Designing a nanobody against a PGDYG domain protein

The target is a PGDYG domain-containing protein from Pseudoxanthomas, possibly just one domain of it. Its modelled site spans strands, loops and helical residues, mixing hydrophobic patches with charged side chains.

Target sequence: MRATKKPVSVAVEFATEDGTLQTLEGPVRYRAGDALATGVKGERWPIPRETFLASYSPEPGLVAGAPGSYVKQPVEVDAVRMDSAFSVEIEGGMLTGSAGDWLVTAADGSQWIVRDDVFRESYVMQDPLDD

Starting nanobody: QVQLQESGGGLVQPGGSLRLSCAASGRPDIGDAMGWFRQAPGKGREFVASISGIGGRTDYTDSVKGRFTISRDNAKNTMYLQMNNLKPEDTATYYCARLESDTGATLYGKILHWGQGTQVTVSS

Modelled complex:
């Protein structure tokens, strides 16, 4: 079945100098040019410049590079809820899942497993009879 | 490039405790989730626990809930697994992994990197 990972907006400003950003999990150093993100609950973290440029897009109306709201690109996947224990071959070996887990497959063939409650929180199913 | 190295495995009696560490090198996006998987002989790698990059959200496979605690220290780029009340069925090679995230709150995603593994053996 087709599903799309729910897009989540982050507020971004860009570092003009090296510095340190306090997170709940400890202080994190950043470099000039890094994106400084603020999540919907006020969480803050830096994103290395190269990673940000590769993965995030401005929301409509925002000029790329300006401070404002950004999203990671939505990822369309095939997702199957498994009725029993299963295994899939991935890079690095065999990955196994339990009954009720979702097997997720990206367009490039990458696969991962998501527990049912997290899948329902994070993904939106498309029409179940439509491919 | 980011590389992961586990440590802290060993031999322990049933009921005992171990603390695993997973150190990441380089400049990882701390918004990515990290997780622990384990592989018993003759089986595939199964999910054990995950922690979000930001906000401290966690998830555990049912058989370890209440016994294992995952945590991370973003200043050290290190994730931990505190394993208490260990049982023979916990015997496995434990692998850490980085999981692609969208905003730091995600617990699952494409596996970006695997560690080398550390052996945990629980026997009397």
């Amino acid at each position: 079945m087709r599903a799309t990972k729910k897009p989540v907006s982050v507020a971004v400003e860009f570092a003009t100098e090296d510095g340190t950003l306090q997170t709940l999990e400890g202080p994190v150093r950043y470099r000039a040019g890094d994106a400084l993100a603020t999540g919907v609950k006020g969480e803050r973290w830096p994103i290395p410049r190269e990673t940000f440029l590769a993965s995030y897009s401005p929301e409509p109306g925002l000029v790329a590079g300006a401070p404002g709201s950004y999203v990671k690109q939505p990822v369309e996947v095939d997702a199957v809820r498994m009725d029993s224990a299963f295994s899939v071959e991935i890079e690095g070996g065999m990955l196994t899942g339990s009954a009720g887990d979702w097997l997720v497959t990206a367009a490039d063939g990458s696969q991962w497993i998501v527990r049912d409650d997290v899948f329902r929180e994070s993904y939106v199913m498309q029409d179940p009879l439509d491919d | 490039q980011v590389q992961l190295q586990e440590s802290g495995g060993g031999l322990v009696q049933p009921g005992g405790s171990l603390r695993l560490s997973c150190a990441a090198s380089g400049r990882p996006d701390i918004g990515d989730a990290m997780g622990w998987f384990r592989q018993a002989p003759g089986k595939g790698r199964e999910f054990v626990a995950s922690i979000s990059g930001i906000g401290g959200r966690t998830d555990y496979t049912d058989s370890v809930k209440g016994r294992f605690t995952i945590s991370r220290d973003n200043a050290k780029n290190t994730m931990y697994l505190q394993m208490n009340n260990l049982k023979p069925e916990d015997t496995a090679t434990y692998y850490c992994a980085r999981l692609e995230s969208d905003t730091g709150a995600t617990l699952y995603g494409k596996i970006l990197h695997w560690g080398q593994g550390t052996q945990v053996t629980v026997s009397s």

All structures here are computed, and each mutation's effect is judged from the predicted interface, not measured. Numbering runs sequentially along each chain, without an antibody scheme, and residues belong to the nanobody unless marked as the target's.

What do I54V and Y108N do? In CDR2, Ile54 rests on target Glu43 and Trp45; in CDR3, Tyr108 lies against target Val114, Arg115 and Val118. Predicted binding is improved, and both are kept. Val54 adds target Thr23, while Asn108 hydrogen-bonds to target Lys5, Ser122 and Tyr123, polar partners that probably suit a small amide.

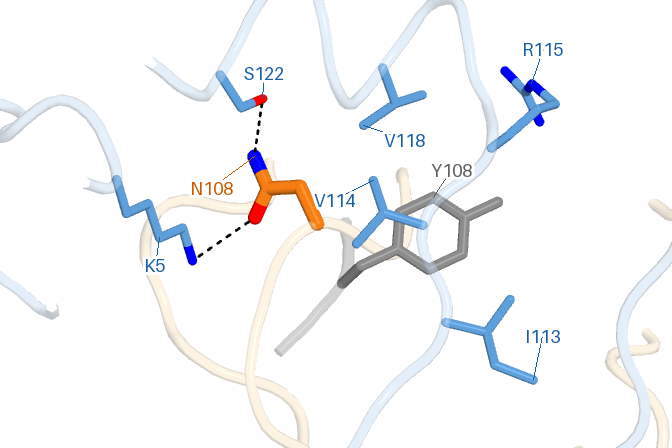
Y108N near target Lys5, Val118 and Ser122, with the old side chain gray, the new one orange and target residues blue. In every panel, a dashed line is a polar contact in that particular model; only those that persist from model to model count as bonds in the text.

How do R27S, P28A and G31D fare in CDR1? Arg27 forms a salt bridge with target Asp34 and leans on target Arg31 and Pro48; Pro28 and Gly31 graze target Pro48 and Trp45, respectively. The variant falls far behind the best design so far in the prediction. Asp31 meets target Trp45, but positions 27 to 29 lose contacts, suggesting a loosened loop.

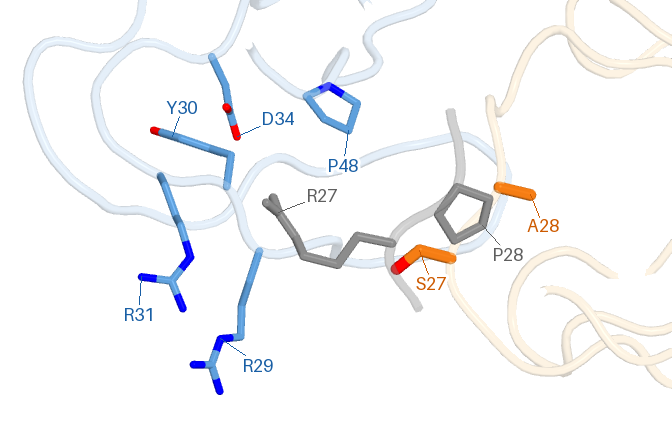
R27S and P28A beside target Arg31, Asp34 and Pro48.

What about P28T and I30V, where Pro28 skims target Pro48 and Ile30 contacts target Val28 and Trp45? Predicted binding is essentially unchanged, and neither is adopted. The replacements keep those contacts, so valine seems an adequate hydrophobic substitute.

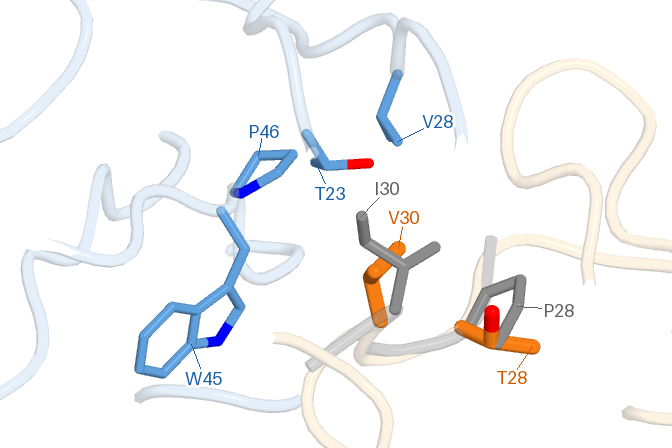
I30V and P28T with target Val28 and Trp45.

What follows from V54F, G109L and K110G? Val54 touches target Thr23, Glu43 and Trp45, Gly109 brushes target Lys5, Trp112 and Tyr123, and Lys110 pairs with target Asp108 while resting on target Trp112. Predicted binding is far weaker, with no reliable placement of the nanobody. Crowding or the missing salt bridge could be responsible.

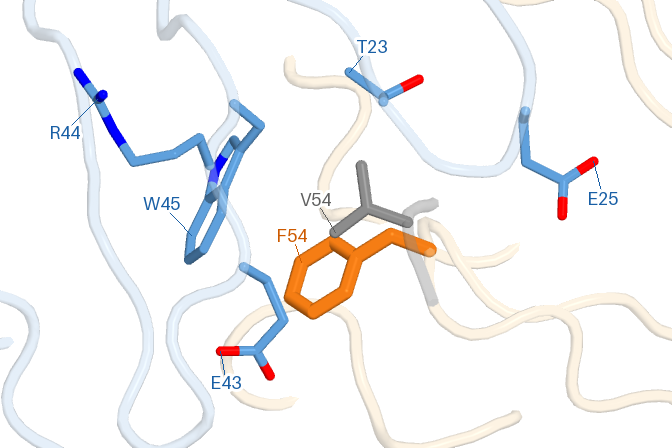
V54F near target Thr23, Glu43 and Trp45.

And R27V, V54R and L107Y? Arg27 pairs with target Asp34, Val54 sits on target Glu43 and Trp45, and Leu107 grazes target Ile113, Val114 and Val118. This set underperforms in silico. Tyr107 gains a hydrogen bond to the backbone of target Ile113, apparently too little to offset Val27 disengaging and Arg54 retaining only target Trp45.

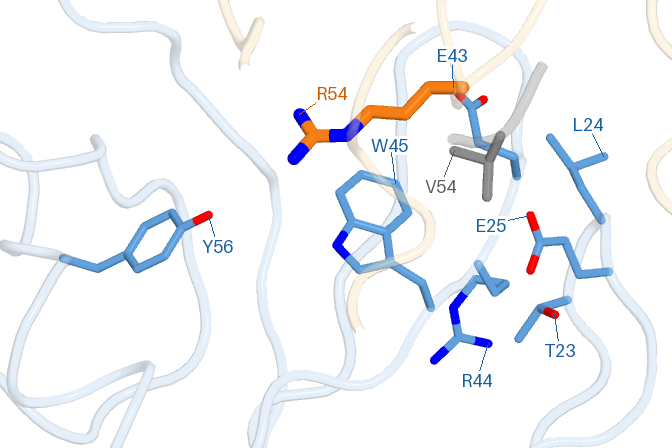
V54R among target Glu25, Glu43 and Trp45.

What happens with R57K, T103G and L107P? Arg57 bridges to target Glu43 but lies against the positive target Lys41; Thr103 has no stable partner, and Leu107 only skims the surface. The trio comes out ahead in the prediction and is carried forward. Lys57 and Pro107 touch lightly, Gly103 stays free, and the Gly44 backbone gains a hydrogen bond to target Thr96. Reduced repulsion or a reshaped CDR3 may contribute.

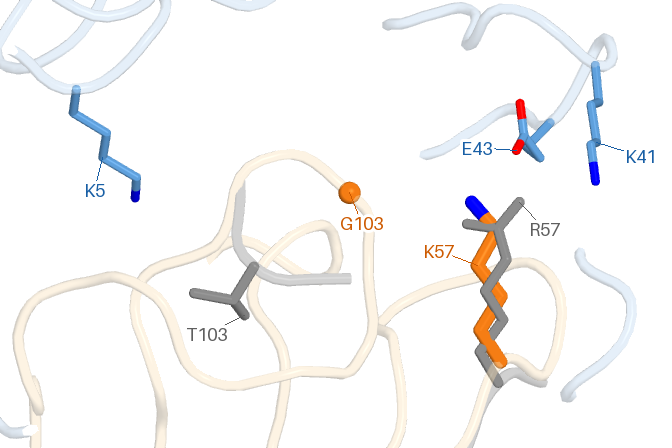
R57K and T103G with target Lys5, Lys41 and Glu43.

How do G55N and I111M compare, given that the Gly55 backbone hydrogen-bonds to target Glu25 and Ile111 rests on target Leu95? Predicted binding is stronger, making this the best design so far. Both new residues make only glancing contact and several other interactions disappear, so the contacts do not explain the gain.

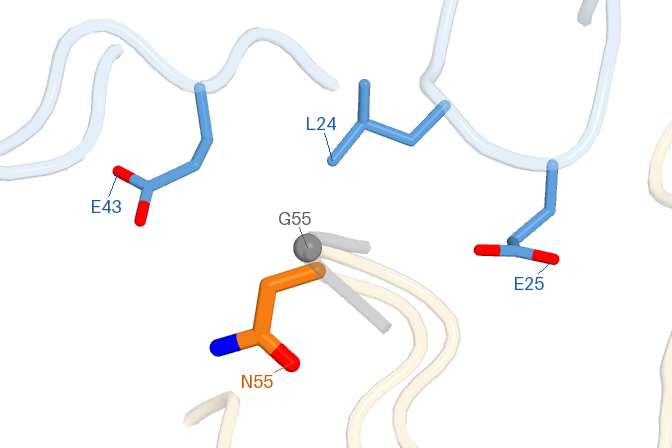
G55N beside target Leu24, Glu25 and Glu43.

What comes of R27E and D29T, with Arg27 paired to target Asp34 and Asp29 against target Ile47? Predicted binding is reduced. Glu27 merely brushes target Pro48, and Thr29 has no lasting contact. Glutamate cannot form a salt bridge with aspartate, which is probably part of the cost.

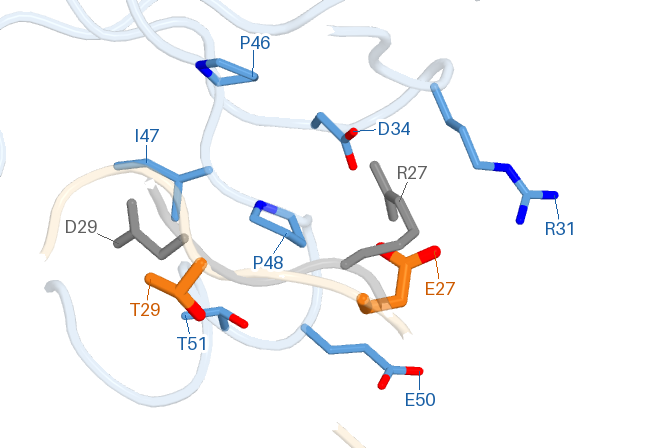
R27E and D29T near target Asp34, Ile47 and Pro48.

Where do I30S, T106I and N108Y lead? Ile30 contacts target Trp45, Thr106 contacts target Val118, and Asn108 bonds to target Lys5, Ser122 and Tyr123. The variant comes out behind in the prediction. Tyr108 returns to target Val114 and Val118 without those hydrogen bonds, while Ser30 and Ile106 hardly engage. Both polar and packing losses may matter.

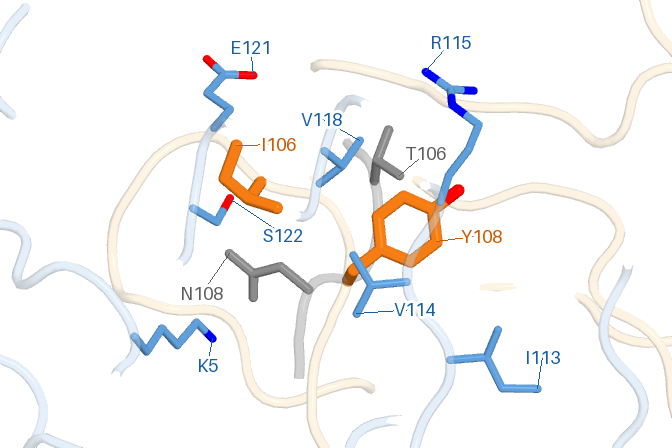
N108Y and T106I with target Val114, Val118 and Ser122.

What of R27K and P107V, where Arg27 bridges to target Asp34 and Pro107 grazes target Val114 and Val118? The pair underperforms badly in silico, yielding no dependable binding geometry. Lysine may be unable to mimic arginine's broad, flat tip, or CDR3 may need proline's rigidity.

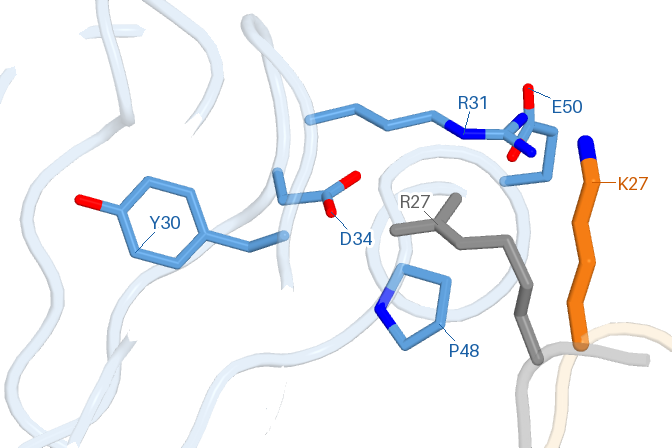
R27K laid onto the earlier design's pose, near target Arg31 and Asp34.

How does the design respond to D29L, V54R and N55E? Asp29 touches target Ile47, Val54 meets target Glu43 and Trp45, and Asn55 skims target Leu24, Glu25 and Glu43. Predicted binding is greatly reduced. The nanobody shifts, leaving Arg54 near target Gly92 and Met94 and breaking the Arg27 salt bridge. Bulk at 54, or an acid at 55 beside target glutamates, could disfavor the earlier arrangement.

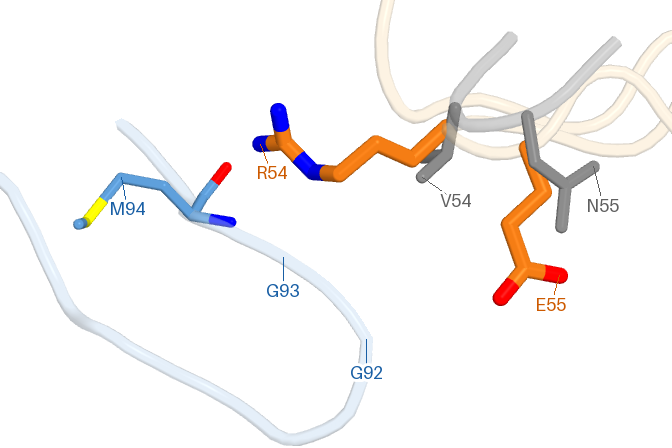
V54R and N55E near target Gly92 and Met94, with the old binder laid onto the new pose.

What is the effect of R27Y and G53L, with Arg27 bridging to target Asp34 and Gly53 brushing target Glu25? Predicted binding is much weaker. Tyr27 keeps only target Pro48, and Leu53 adds nothing. Framework Arg72 and Asn74 also lose contacts, suggesting that the disturbance spreads.

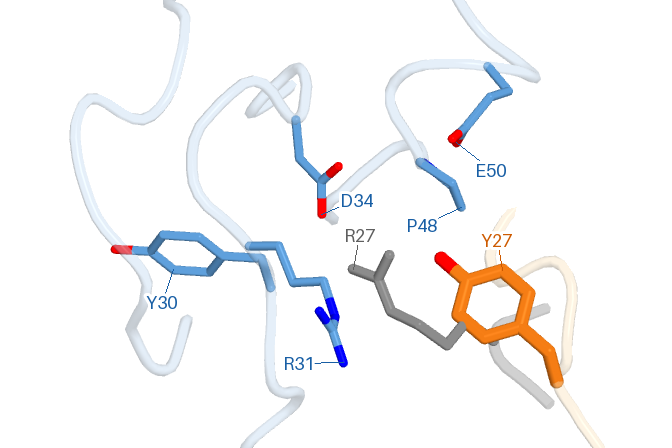
R27Y beside target Arg31, Asp34 and Pro48.

And N55Y with G109R? Asn55 lightly touches target Glu25 and Glu43, while Gly109 lies by target Lys5. This variant lands far behind in the prediction. Tyr55 settles against target Glu43, but Arg109 brings positive charge near target Lys5, and Asn108 loses its bonds to target Lys5 and Ser122. There may be little room for a side chain at 109.

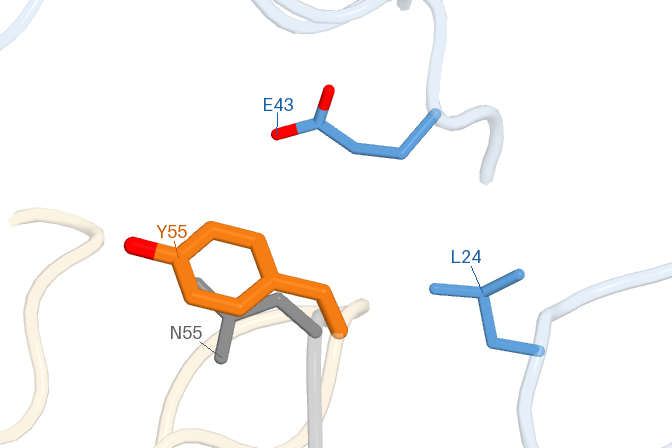
N55Y with target Leu24 and Glu43.

What do N55S and G56S bring, when both old residues graze target Glu25? The prediction is about level, so the best design so far stands. Both serines skim target Leu24 and Glu25, an edge that seems to tolerate small polar residues.

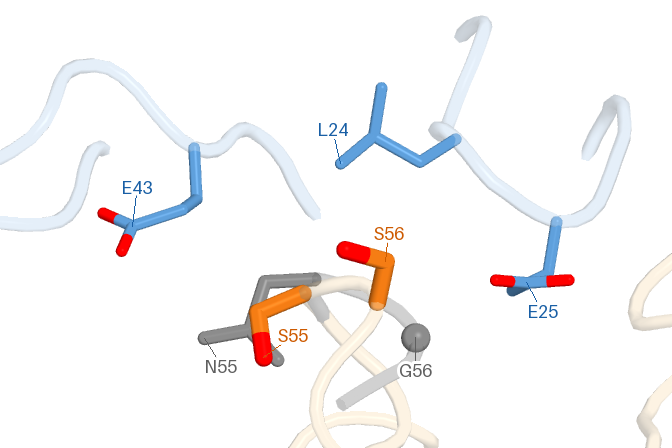
N55S and G56S near target Leu24, Glu25 and Glu43.

How do P28G and D59N fare? Pro28 brushes target Pro48, and Asp59 forms a salt bridge with target Arg115. Predicted binding drops sharply. The nanobody moves, with Gly28 out of contact and Asn59 just reaching target Gly26 and Pro27. The lost charge pair or a floppier CDR1 could explain it.

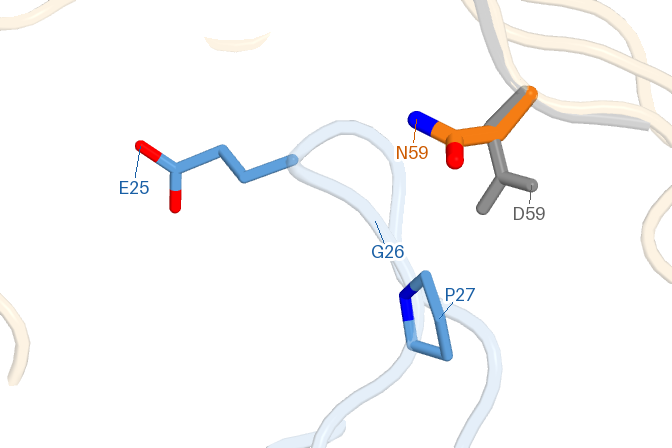
D59N near target Gly26 and Pro27, with the old binder laid onto the new pose.

What about D29T and D59G, where Asp29 rests on target Ile47 and Asp59 pairs with target Arg115? The variant underperforms heavily in silico and cannot be placed with confidence. Removing contacts from two loops together is a plausible cause.

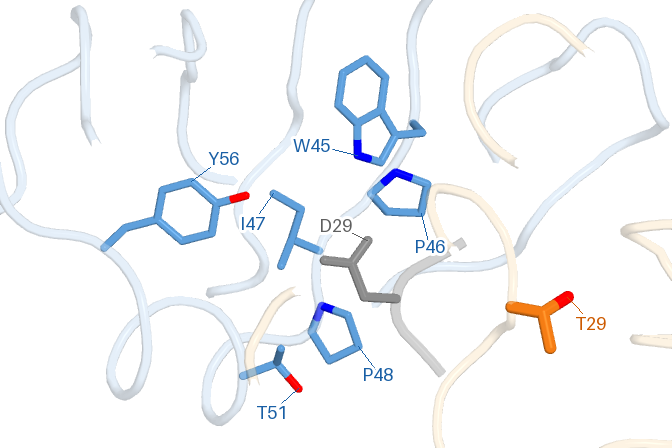
D29T laid onto the earlier design's pose, near target Trp45, Ile47 and Tyr56.

Which design is best overall? It is the one from the seventh trial, carrying I54V, G55N, R57K, T103G, L107P, Y108N and I111M. Its modelled interface is confident, and its predicted binding is far stronger than the starting nanobody's.

Final sequence: QVQLQESGGGLVQPGGSLRLSCAASGRPDIGDAMGWFRQAPGKGREFVASISGVNGKTDYTDSVKGRFTISRDNAKNTMYLQMNNLKPEDTATYYCARLESDGGATPNGKMLHWGQGTQVTVSS

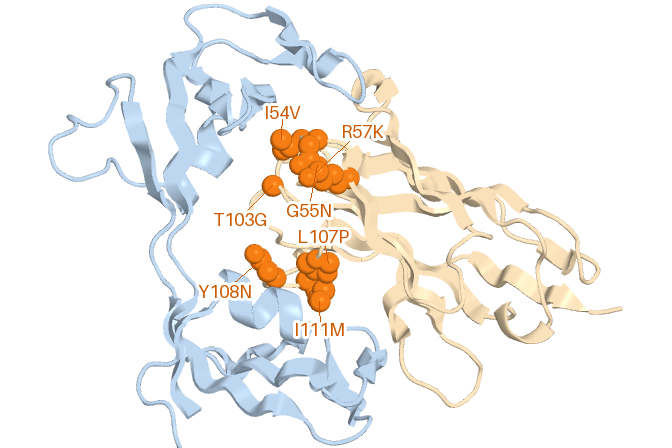
The final complex, with the target pale blue, the binder pale orange and side chains that differ from the start as orange spheres.

What does this target want from a binder? Mutations always came in groups, so individual roles are inferred. The predictions favor arginine at 27 facing target Asp34, aspartate at 29 against target Ile47, and aspartate at 59 facing target Arg115. They favor modest hydrophobic side chains at 30 and 54 on target Trp45, and a small hydrogen-bonding amide at 108 beside target Lys5, which also pairs with Glu100 and Asp102. The framework shares the modelled interface: Phe37 and Trp114 cover target Leu95, while Arg45, Asn74 and Ala75 hydrogen-bond to the target's backbone. The predictions argue against replacing Arg27, even with lysine, removing the acids at 29 or 59, or putting bulky residues at 54 or 109.